# Reading a Nanobody Interface on Ketosteroid Isomerase, Mutation by Mutation

The surface covered here is mostly helical: a greasy patch of leucines, phenylalanines and a methionine, edged by acidic side chains and finished by a loop whose backbone is open to hydrogen bonds. It belongs to a bacterial ketosteroid isomerase, and the binder is a nanobody. The structures and the outcomes below are all computed: they are a model's predictions of binding, not laboratory measurements.

Target sequence: MRPMDQQTGIAENKQVVLDFYAAGERGDMDSCLALLADDVTWTNIGTTRFSGTYAGKQAVVEQLLGPLFGLLKEGIASTLESLVAEGDMVVALTRGRAETLDGRPYNNSYCQVMRIRNGQIAAVREYFDTALTNDVFGPG

Starting nanobody sequence: EVQLVESGGGLVQAGGSLRLFCAASGFGFIGSLMAWLRQAPGKRREWVALILNERQIYYADSVKDRFTISRDNAKNTVSLQMNSLKPEDTAIYFCARLPLFAPALWGQGTQVTVSS

Predicted starting complex, target first:
Amino acid sequence: MRPMDQQTGIAENKQVVLDFYAAGERGDMDSCLALLADDVTWTNIGTTRFSGTYAGKQAVVEQLLGPLFGLLKEGIASTLESLVAEGDMVVALTRGRAETLDGRPYNNSYCQVMRIRNGQIAAVREYFDTALTNDVFGPG
Amino acid sequence: EVQLVESGGGLVQAGGSLRLFCAASGFGFIGSLMAWLRQAPGKRREWVALILNERQIYYADSVKDRFTISRDNAKNTVSLQMNSLKPEDTAIYFCARLPLFAPALWGQGTQVTVSS
Repeated sequence: MRPMDQQTGIAENKQVVLDFYAAGERGDMDSCLALLADDVTWTNIGTTRFSGTYAGKQAVVEQLLGPLFGLLKEGIASTLESLVAEGDMVVALTRGRAETLDGRPYNNSYCQVMRIRNGQIAAVREYFDTALTNDVFGPG
Repeated sequence: EVQLVESGGGLVQAGGSLRLFCAASGFGFIGSLMAWLRQAPGKRREWVALILNERQIYYADSVKDRFTISRDNAKNTVSLQMNSLKPEDTAIYFCARLPLFAPALWGQGTQVTVSS
């Protein structure tokens, strides 16, 4: 049986991730970005043109978020399907819907493994269909 | 009704300055991530500047130190001061509200033409 304070911490960690998605979806980007630690790392798996680690909140915004809207018509609309958590880790399973500027669909599936620290997201490792990414955007 | 309306575009000589304005209505402006993007003929749309608040402002490398984004939360406006303009800055400039995980909102754009 797990200790009660570990289970309470898991619920709090899940809520951080729920709040992040809800704020981002409604366009409350002040709240959304405040839930990322200043030293957050964001890692996209694989060898795609988007793969690698973006270190720090500045890099995530400038090198990942900003360029996204140069490639996609409307950005990525995400559906959060489920959360699983253990310790300081929360795993989010999501589906994305997006369209390139020239009308190609880009509907990826994501597994985001998030480390929570002091009520903020400190690390994200993102798993996704890299074959789809390369097919839509080219390998790099 | 949700709207973003750009203004201030025009023709300007290289080395000159221009100030763009974006009037926003119909959504919670405070706390929104606002942006300027641009698209030149035959080129991909590219981001130019992002602003969340006075301390969280971001620029593309190509415009850093020449352009200044600002916002006026009392008037629900976003501005882009463009200095030291170059012919490669010629583009349609779009104001946008950028959520995460939901579709962005876009204005109609305003043309900026920089003659050499």

In the starting model, the nanobody's third binding loop, CDR3, does much of the work. Its L100 and F101 sit among the target's F20, Y21, G24 and M29, while P103 and A104 meet E74. CDR1 and CDR2 cover M29, D30, Q58, V61 and E62. The framework helps too: W47 rests on E62, G66 and P67, and R45 reaches the backbone of the 69–73 stretch.

Each round changes the parent sequence, meaning the best design so far. A change is carried forward only if it is predicted to improve on that parent.

## Round 1: G31A and L52W

G31A in CDR1 and L52W in CDR2 were made together, and the pair was strongly disfavored by the calculation. The parent sequence stayed as it was. G31 had paired backbone to backbone with the target's M29 and D30, and L52 had rested on the same two residues. The model gave no reliable placement for the double mutant, so its new contacts are unknown. Tryptophan's bulk may be hard to fit at position 52, but the pair does not show which change did the harm.

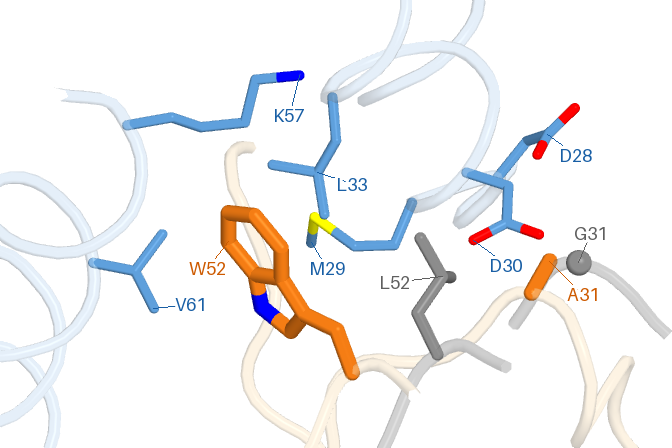
Close-up of L52W and G31A near target residues M29, D30 and V61, with the old side chains gray, the new ones orange and the target's residues blue. Each close-up shows one of several predicted models, with close polar atoms joined by dashes; the text follows the consensus of the predictions, so the two can differ.

## Round 2: L33Y and Y58L

This round joined L33Y in CDR1 to Y58L in CDR2. Predicted binding was far weaker, and the parent was kept. The binder's L33 had touched M29, while Y58 had covered Q58, V61 and E62 on the target. Again the model settled on no dependable pose. Leucine at 58 gives up an aromatic ring and a polar group beside a mixed greasy and polar patch, which may have hurt, though L33Y could be equally to blame.

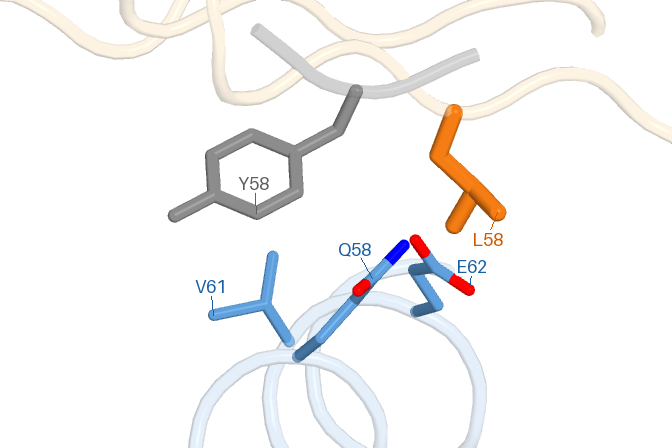
Close-up of Y58L beside target residues Q58, V61 and E62.

## Round 3: L98R and A104L

Both mutations fell in CDR3: L98R and A104L. Together they underperformed the parent in silico by a wide margin and were dropped. L98 and A104 had both lain against the target's F69, and A104 also shared a backbone-to-backbone hydrogen bond with E74. No trustworthy pose came back. A charged arginine is probably a poor partner for the greasy ring of F69, but the effect of A104L cannot be separated out.

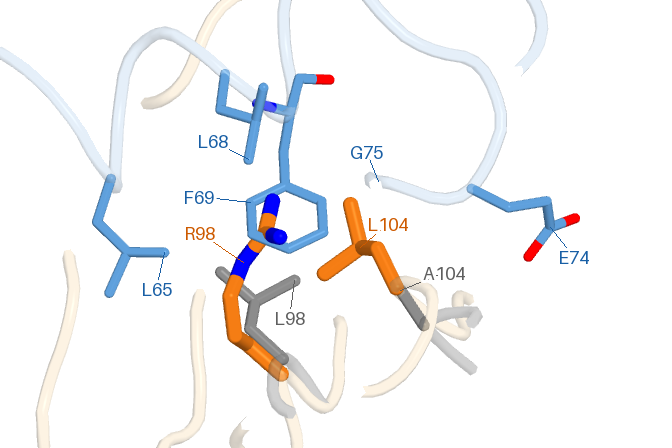
Close-up of L98R and A104L laid onto the earlier design's pose, with target residues F69, E74 and G75.

## Round 4: P99S

P99S, a single CDR3 mutation, is computed to be favorable, and it was carried forward. P99 had only grazed G24, G27, M29 and F69. In its place, the side chain of S99 formed a hydrogen bond to the backbone of G24. Serine's small polar group offers a bond that proline's side chain cannot, which probably helped. There was some exchange nearby: L100 lost its own contacts with G24, while N53 gained a hydrogen bond to D30.

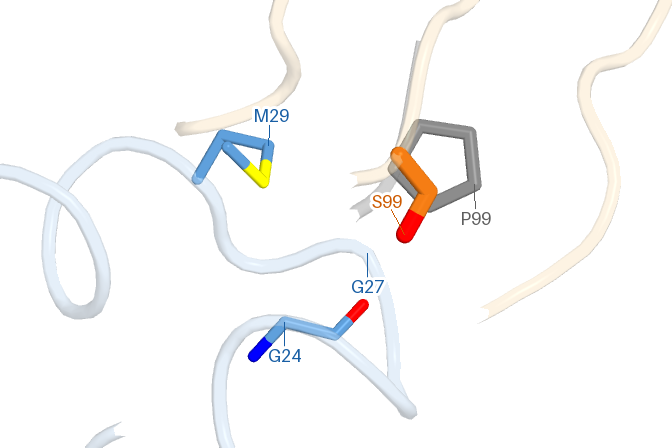
Close-up of P99S near target residues G24, G27 and M29.

## Round 5: N53A and Y59F

Here N53A and Y59F, both in CDR2, were tested as a pair. The calculation put the result about level with the parent, which was retained. N53A removed the hydrogen bond to D30 and left no lasting contact in its place. Residue 59 made only slight contact with E62, before and after. Elsewhere, K64 gained a salt bridge with E62, while L37 and R45 lost contacts with F69. These gains and losses may have roughly cancelled.

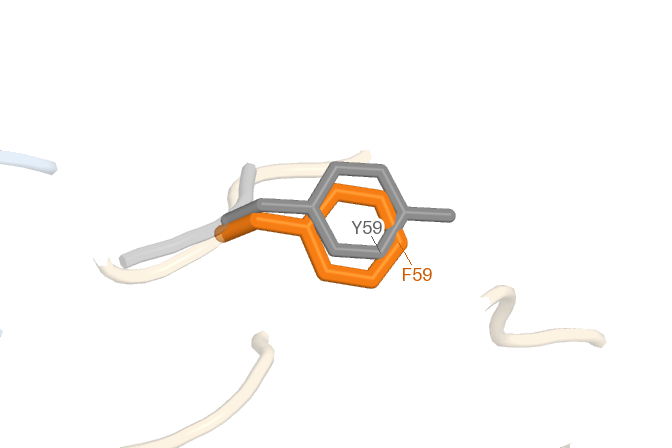
Close-up of Y59F, where no target residue is close enough to be drawn.

## Round 6: L52V and P103K

L52V in CDR2 came with P103K in CDR3. The pair outperformed the parent in silico and became the new parent. V52, smaller than leucine, kept its contact with D30 but gave up those with M29 and the target's L33. K103 stayed against E74, as P103 had. A positive lysine beside a negative glutamate is a sensible match and may account for some of the gain, although the two mutations were never separated.

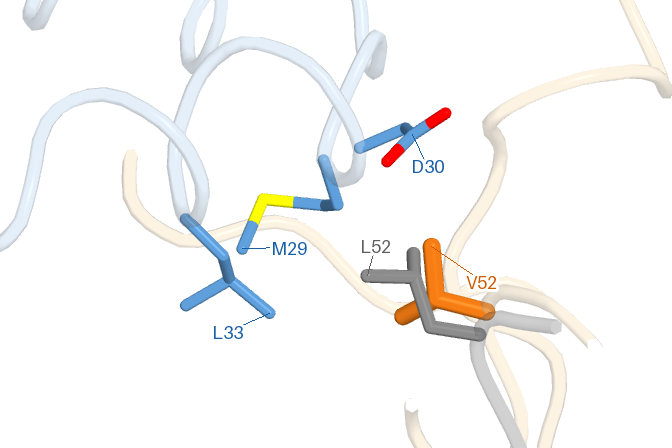
Close-up of L52V near target residues M29, D30 and L33.

## Round 7: G28R and A104D

G28R in CDR1 was combined with A104D in CDR3. No clear change in predicted binding followed, so neither was carried forward. R28 formed a salt bridge with the target's D28, where G28 had made no lasting contact. D104 kept the backbone pairing with E74, and its side chain added a hydrogen bond to the backbone of G75. The contacts alone do not explain why these apparent gains brought no predicted benefit.

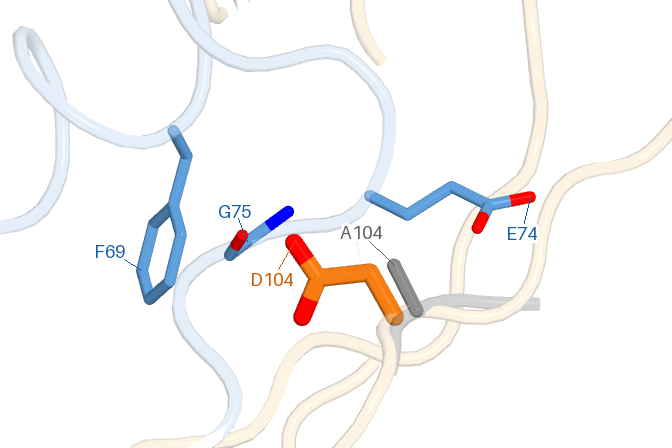
Close-up of A104D near target residues F69, E74 and G75.

## Round 8: A102T, K103R and A104K

Three neighbors in CDR3 changed at once: A102T, K103R and A104K. The trio was heavily disfavored by the calculation, and the parent stood. A102 had rested on E25, while K103 and A104 had both met E74. With no dependable pose for the mutant, the new contacts are unknown. K103R keeps the positive charge and A104K adds another near E74, so charge alone does not explain the drop. The larger side chain of T102 may crowd its site, but that is only one possibility.

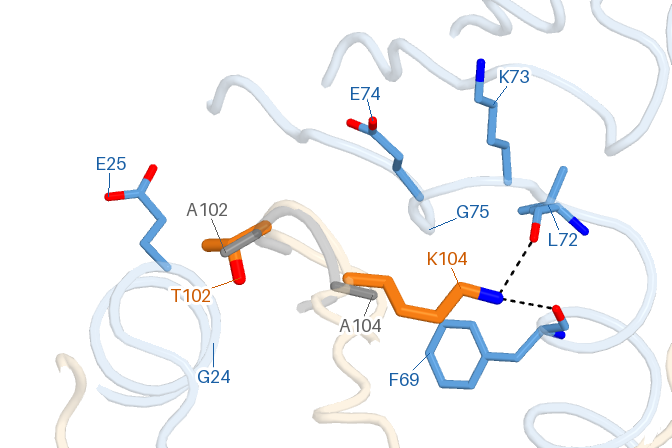
Close-up of A102T and A104K near target residues E25, K73, E74 and G75.

## Round 9: Y58P, L100R and F101Y

Y58P in CDR2 joined L100R and F101Y in CDR3. Predicted binding was much weaker, and the parent was kept. P58 lost contact with Q58, and Y101 lost F20. L100 had nestled among F20, M29 and L65; R100 left all three, lying on F69 and forming a salt bridge with E126. That new charge pair probably did not repay the loss of greasy contact, though the other two mutations may have contributed.

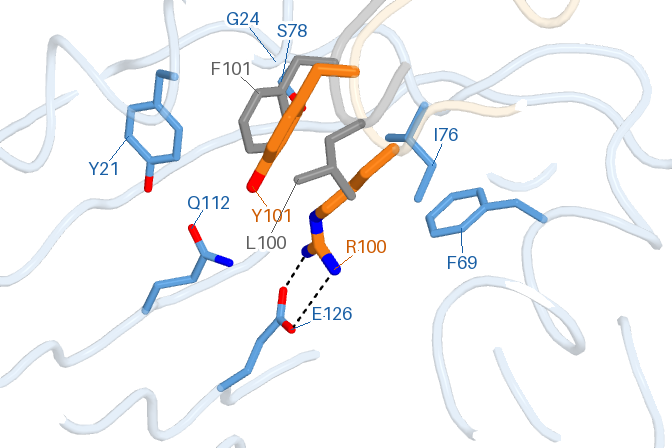
Close-up of F101Y and L100R near target residues Y21, F69, I76 and E126.

## Round 10: S32N, Y59A and S99K

This trio was S32N in CDR1, Y59A in CDR2 and S99K in CDR3. It is expected to reduce affinity sharply, and it was set aside. Positions 32 and 59 made only light contact both before and after. The clearer change was at 99, where the hydrogen bond to the backbone of G24 disappeared and K99 lay against R26 and G27. Placing lysine beside arginine brings like charges together, a plausible but unproven cause.

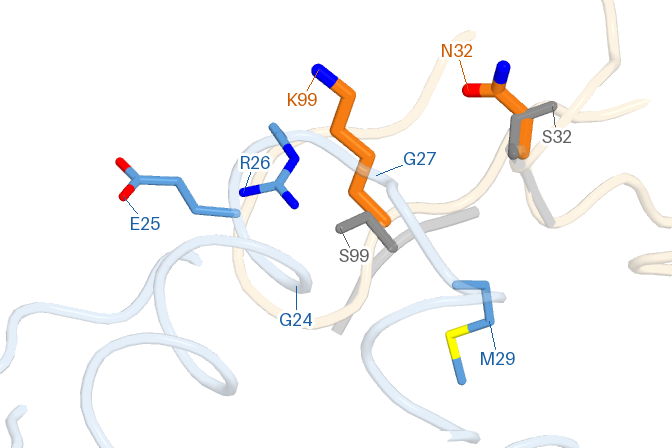
Close-up of S99K and S32N near target residues G24, R26, G27 and M29.

## Round 11: G28R

G28R was tried alone, and the calculation saw essentially no difference from the parent, which remained in place. G28 had no lasting contact with the target, and R28 only brushed D28, without the salt bridge modelled in round 7. Opposite charges could attract here, but so slight a contact probably adds little.

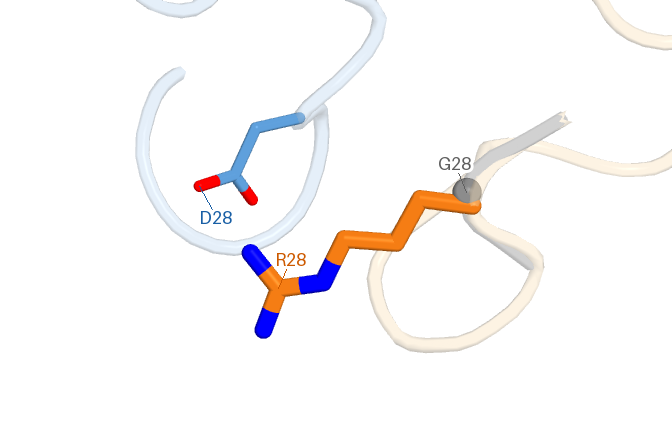
Close-up of G28R beside target residue D28.

## Round 12: G31P, Y58N and L100F

One mutation fell in each binding loop: G31P, Y58N and L100F. The combination is computed to be very unfavorable, and the parent was unchanged. At stake were G31's backbone pairing with M29 and D30, Y58's cover over Q58, V61 and E62, and L100's place among F20, M29 and L65. The model could not place the mutant with confidence. Phenylalanine is as greasy as leucine but bulkier, so size may matter at 100; the round cannot isolate it.

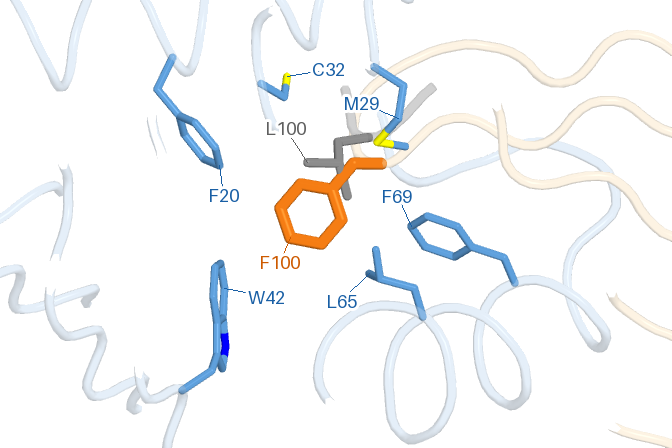
Close-up of L100F near target residues F20, M29, C32 and L65.

## Round 13: G31S and L100S

G31S and L100S were made as a pair, and predicted binding fell steeply. The parent was retained. The same backbone pairing at 31 and the same greasy pocket around 100 were affected, and once more no reliable pose emerged. Serine is small and polar, so at 100 it would probably fill that pocket poorly. G31S may also have done damage.

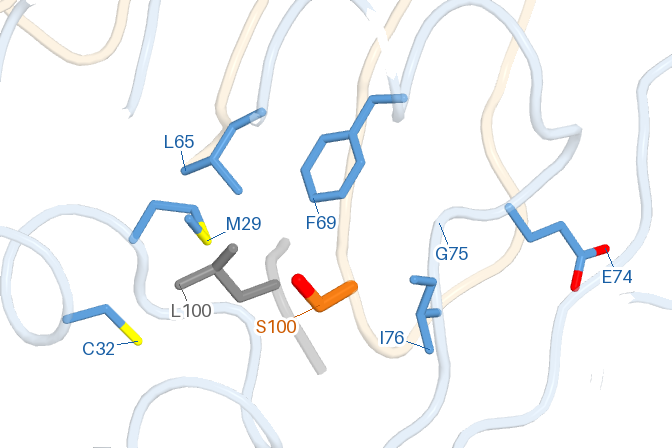
Close-up of L100S near target residues M29, C32, L65 and F69.

## Round 14: V52L, S99P and A102G

V52L, S99P and A102G were combined, the first two restoring residues from the starting design. The trio underperformed in silico by a large margin and was not carried forward. L52 regained M29, but P99 lost the hydrogen bond to the backbone of G24 and lay on F69 instead. G102 exchanged contact with E25 for a backbone pairing with I76, and F101 also let go of E25. Losing serine's polar group probably contributed, in keeping with round 4, but it may not be the whole story.

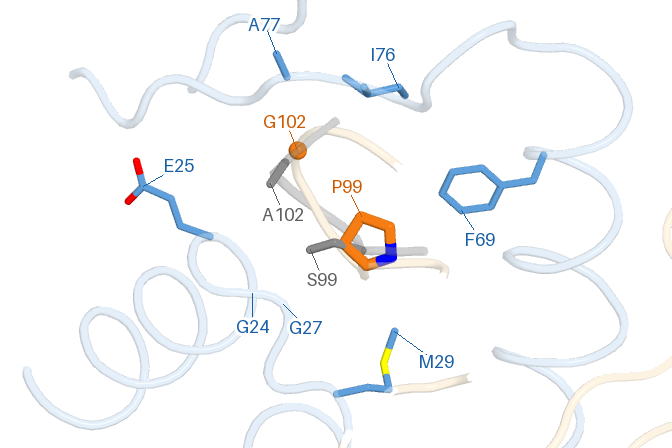
Close-up of A102G and S99P near target residues G24, E25, F69 and I76.

## Round 15: A104D

A104D was tested by itself and came out about even with the parent, which stayed. D104 kept its backbone pairing with E74, and its side chain again bonded to the backbone of G75. R45 also gained a hydrogen bond to the backbone of K73. Aspartate and E74 are both negative, and that may offset the new bonds.

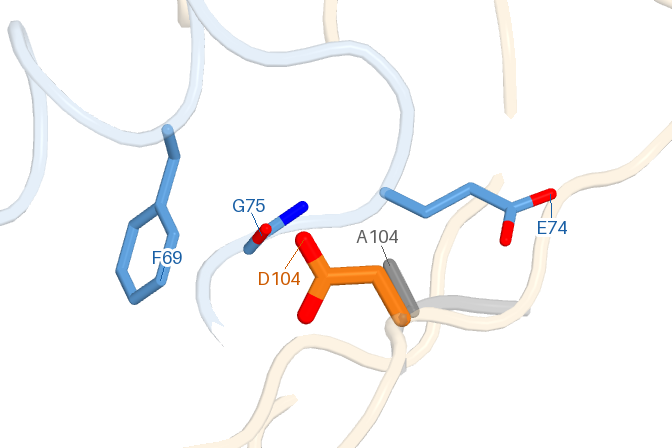
Close-up of A104D near target residues F69, E74 and G75.

## Round 16: L33M, Y58W and A104D

L33M in CDR1, Y58W in CDR2 and A104D in CDR3 were made together. The trio is favored by the calculation over its parent, and all three were carried forward. M33 kept M29 and added F69. W58 held Q58, V61 and E62, reached the target's L33, and gained a hydrogen bond to Q58. D104 bonded to G75 as before, while N53 and S99 lost their hydrogen bonds to D30 and G24. Tryptophan's broad aromatic surface probably helped. A104D had made no difference alone, so the gain likely involves M33, W58 or the combination.

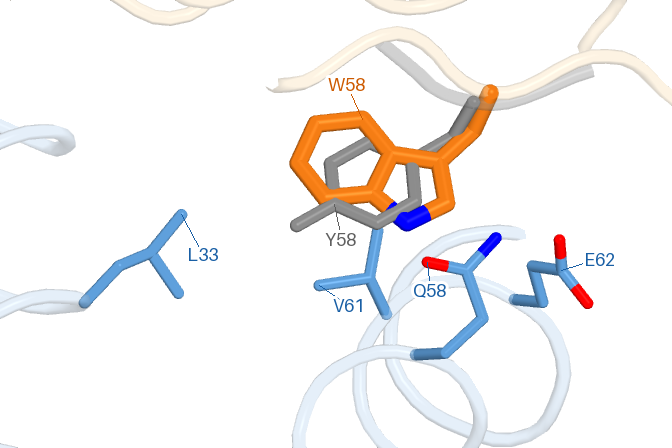
Close-up of Y58W near target residues L33, Q58, V61 and E62.

## The final design

The best design overall is the product of round 16. It carries L33M, L52V, Y58W, P99S, P103K and A104D, and its predicted binding is far stronger than that of the starting nanobody.

Final nanobody sequence: EVQLVESGGGLVQAGGSLRLFCAASGFGFIGSMMAWLRQAPGKRREWVALIVNERQIWYADSVKDRFTISRDNAKNTVSLQMNSLKPEDTAIYFCARLSLFAKDLWGQGTQVTVSS

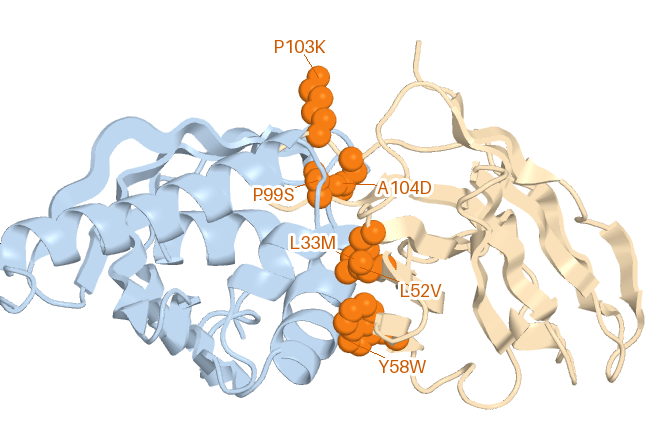
The whole final complex, with the target in pale blue, the binder in pale orange, and the side chains that differ from the start as orange spheres.

## What this target wants from a binder

The predictions favor a greasy CDR3 core. Leucine at 100 sits among F20, M29, C32 and L65, and arginine, phenylalanine and serine there all appeared in strongly disfavored combinations. Phenylalanine at 101 and leucine at 98 extend that core, and the few replacements tried also came in losing groups.

Around it, position 58 favors a large aromatic that can also hydrogen-bond, with tryptophan in the best design; leucine, proline and asparagine all came in losing sets. Methionine at 33 and valine at 52 belong to favored combinations, while tyrosine at 33 and tryptophan or leucine at 52 came in disfavored ones. Glycine at 31 is best left alone: alanine, proline and serine each accompanied a steep predicted loss, though never by themselves.

At the edges, polarity and charge matter. Serine at 99 has the clearest support, having helped on its own, even though its hydrogen bond is absent from the final model. Lysine at 103 suits the acidic E74 and forms a salt bridge with it in the final model. Aspartate at 104 is tolerated, and leucine or lysine there looks riskier. Alanine at 102 is the cautious choice.

What the predictions warn against is charge in the greasy core, lysine at 99 near R26, and faith in a new contact for its own sake. Arginine at 28 could reach D28, yet it brought no predicted gain.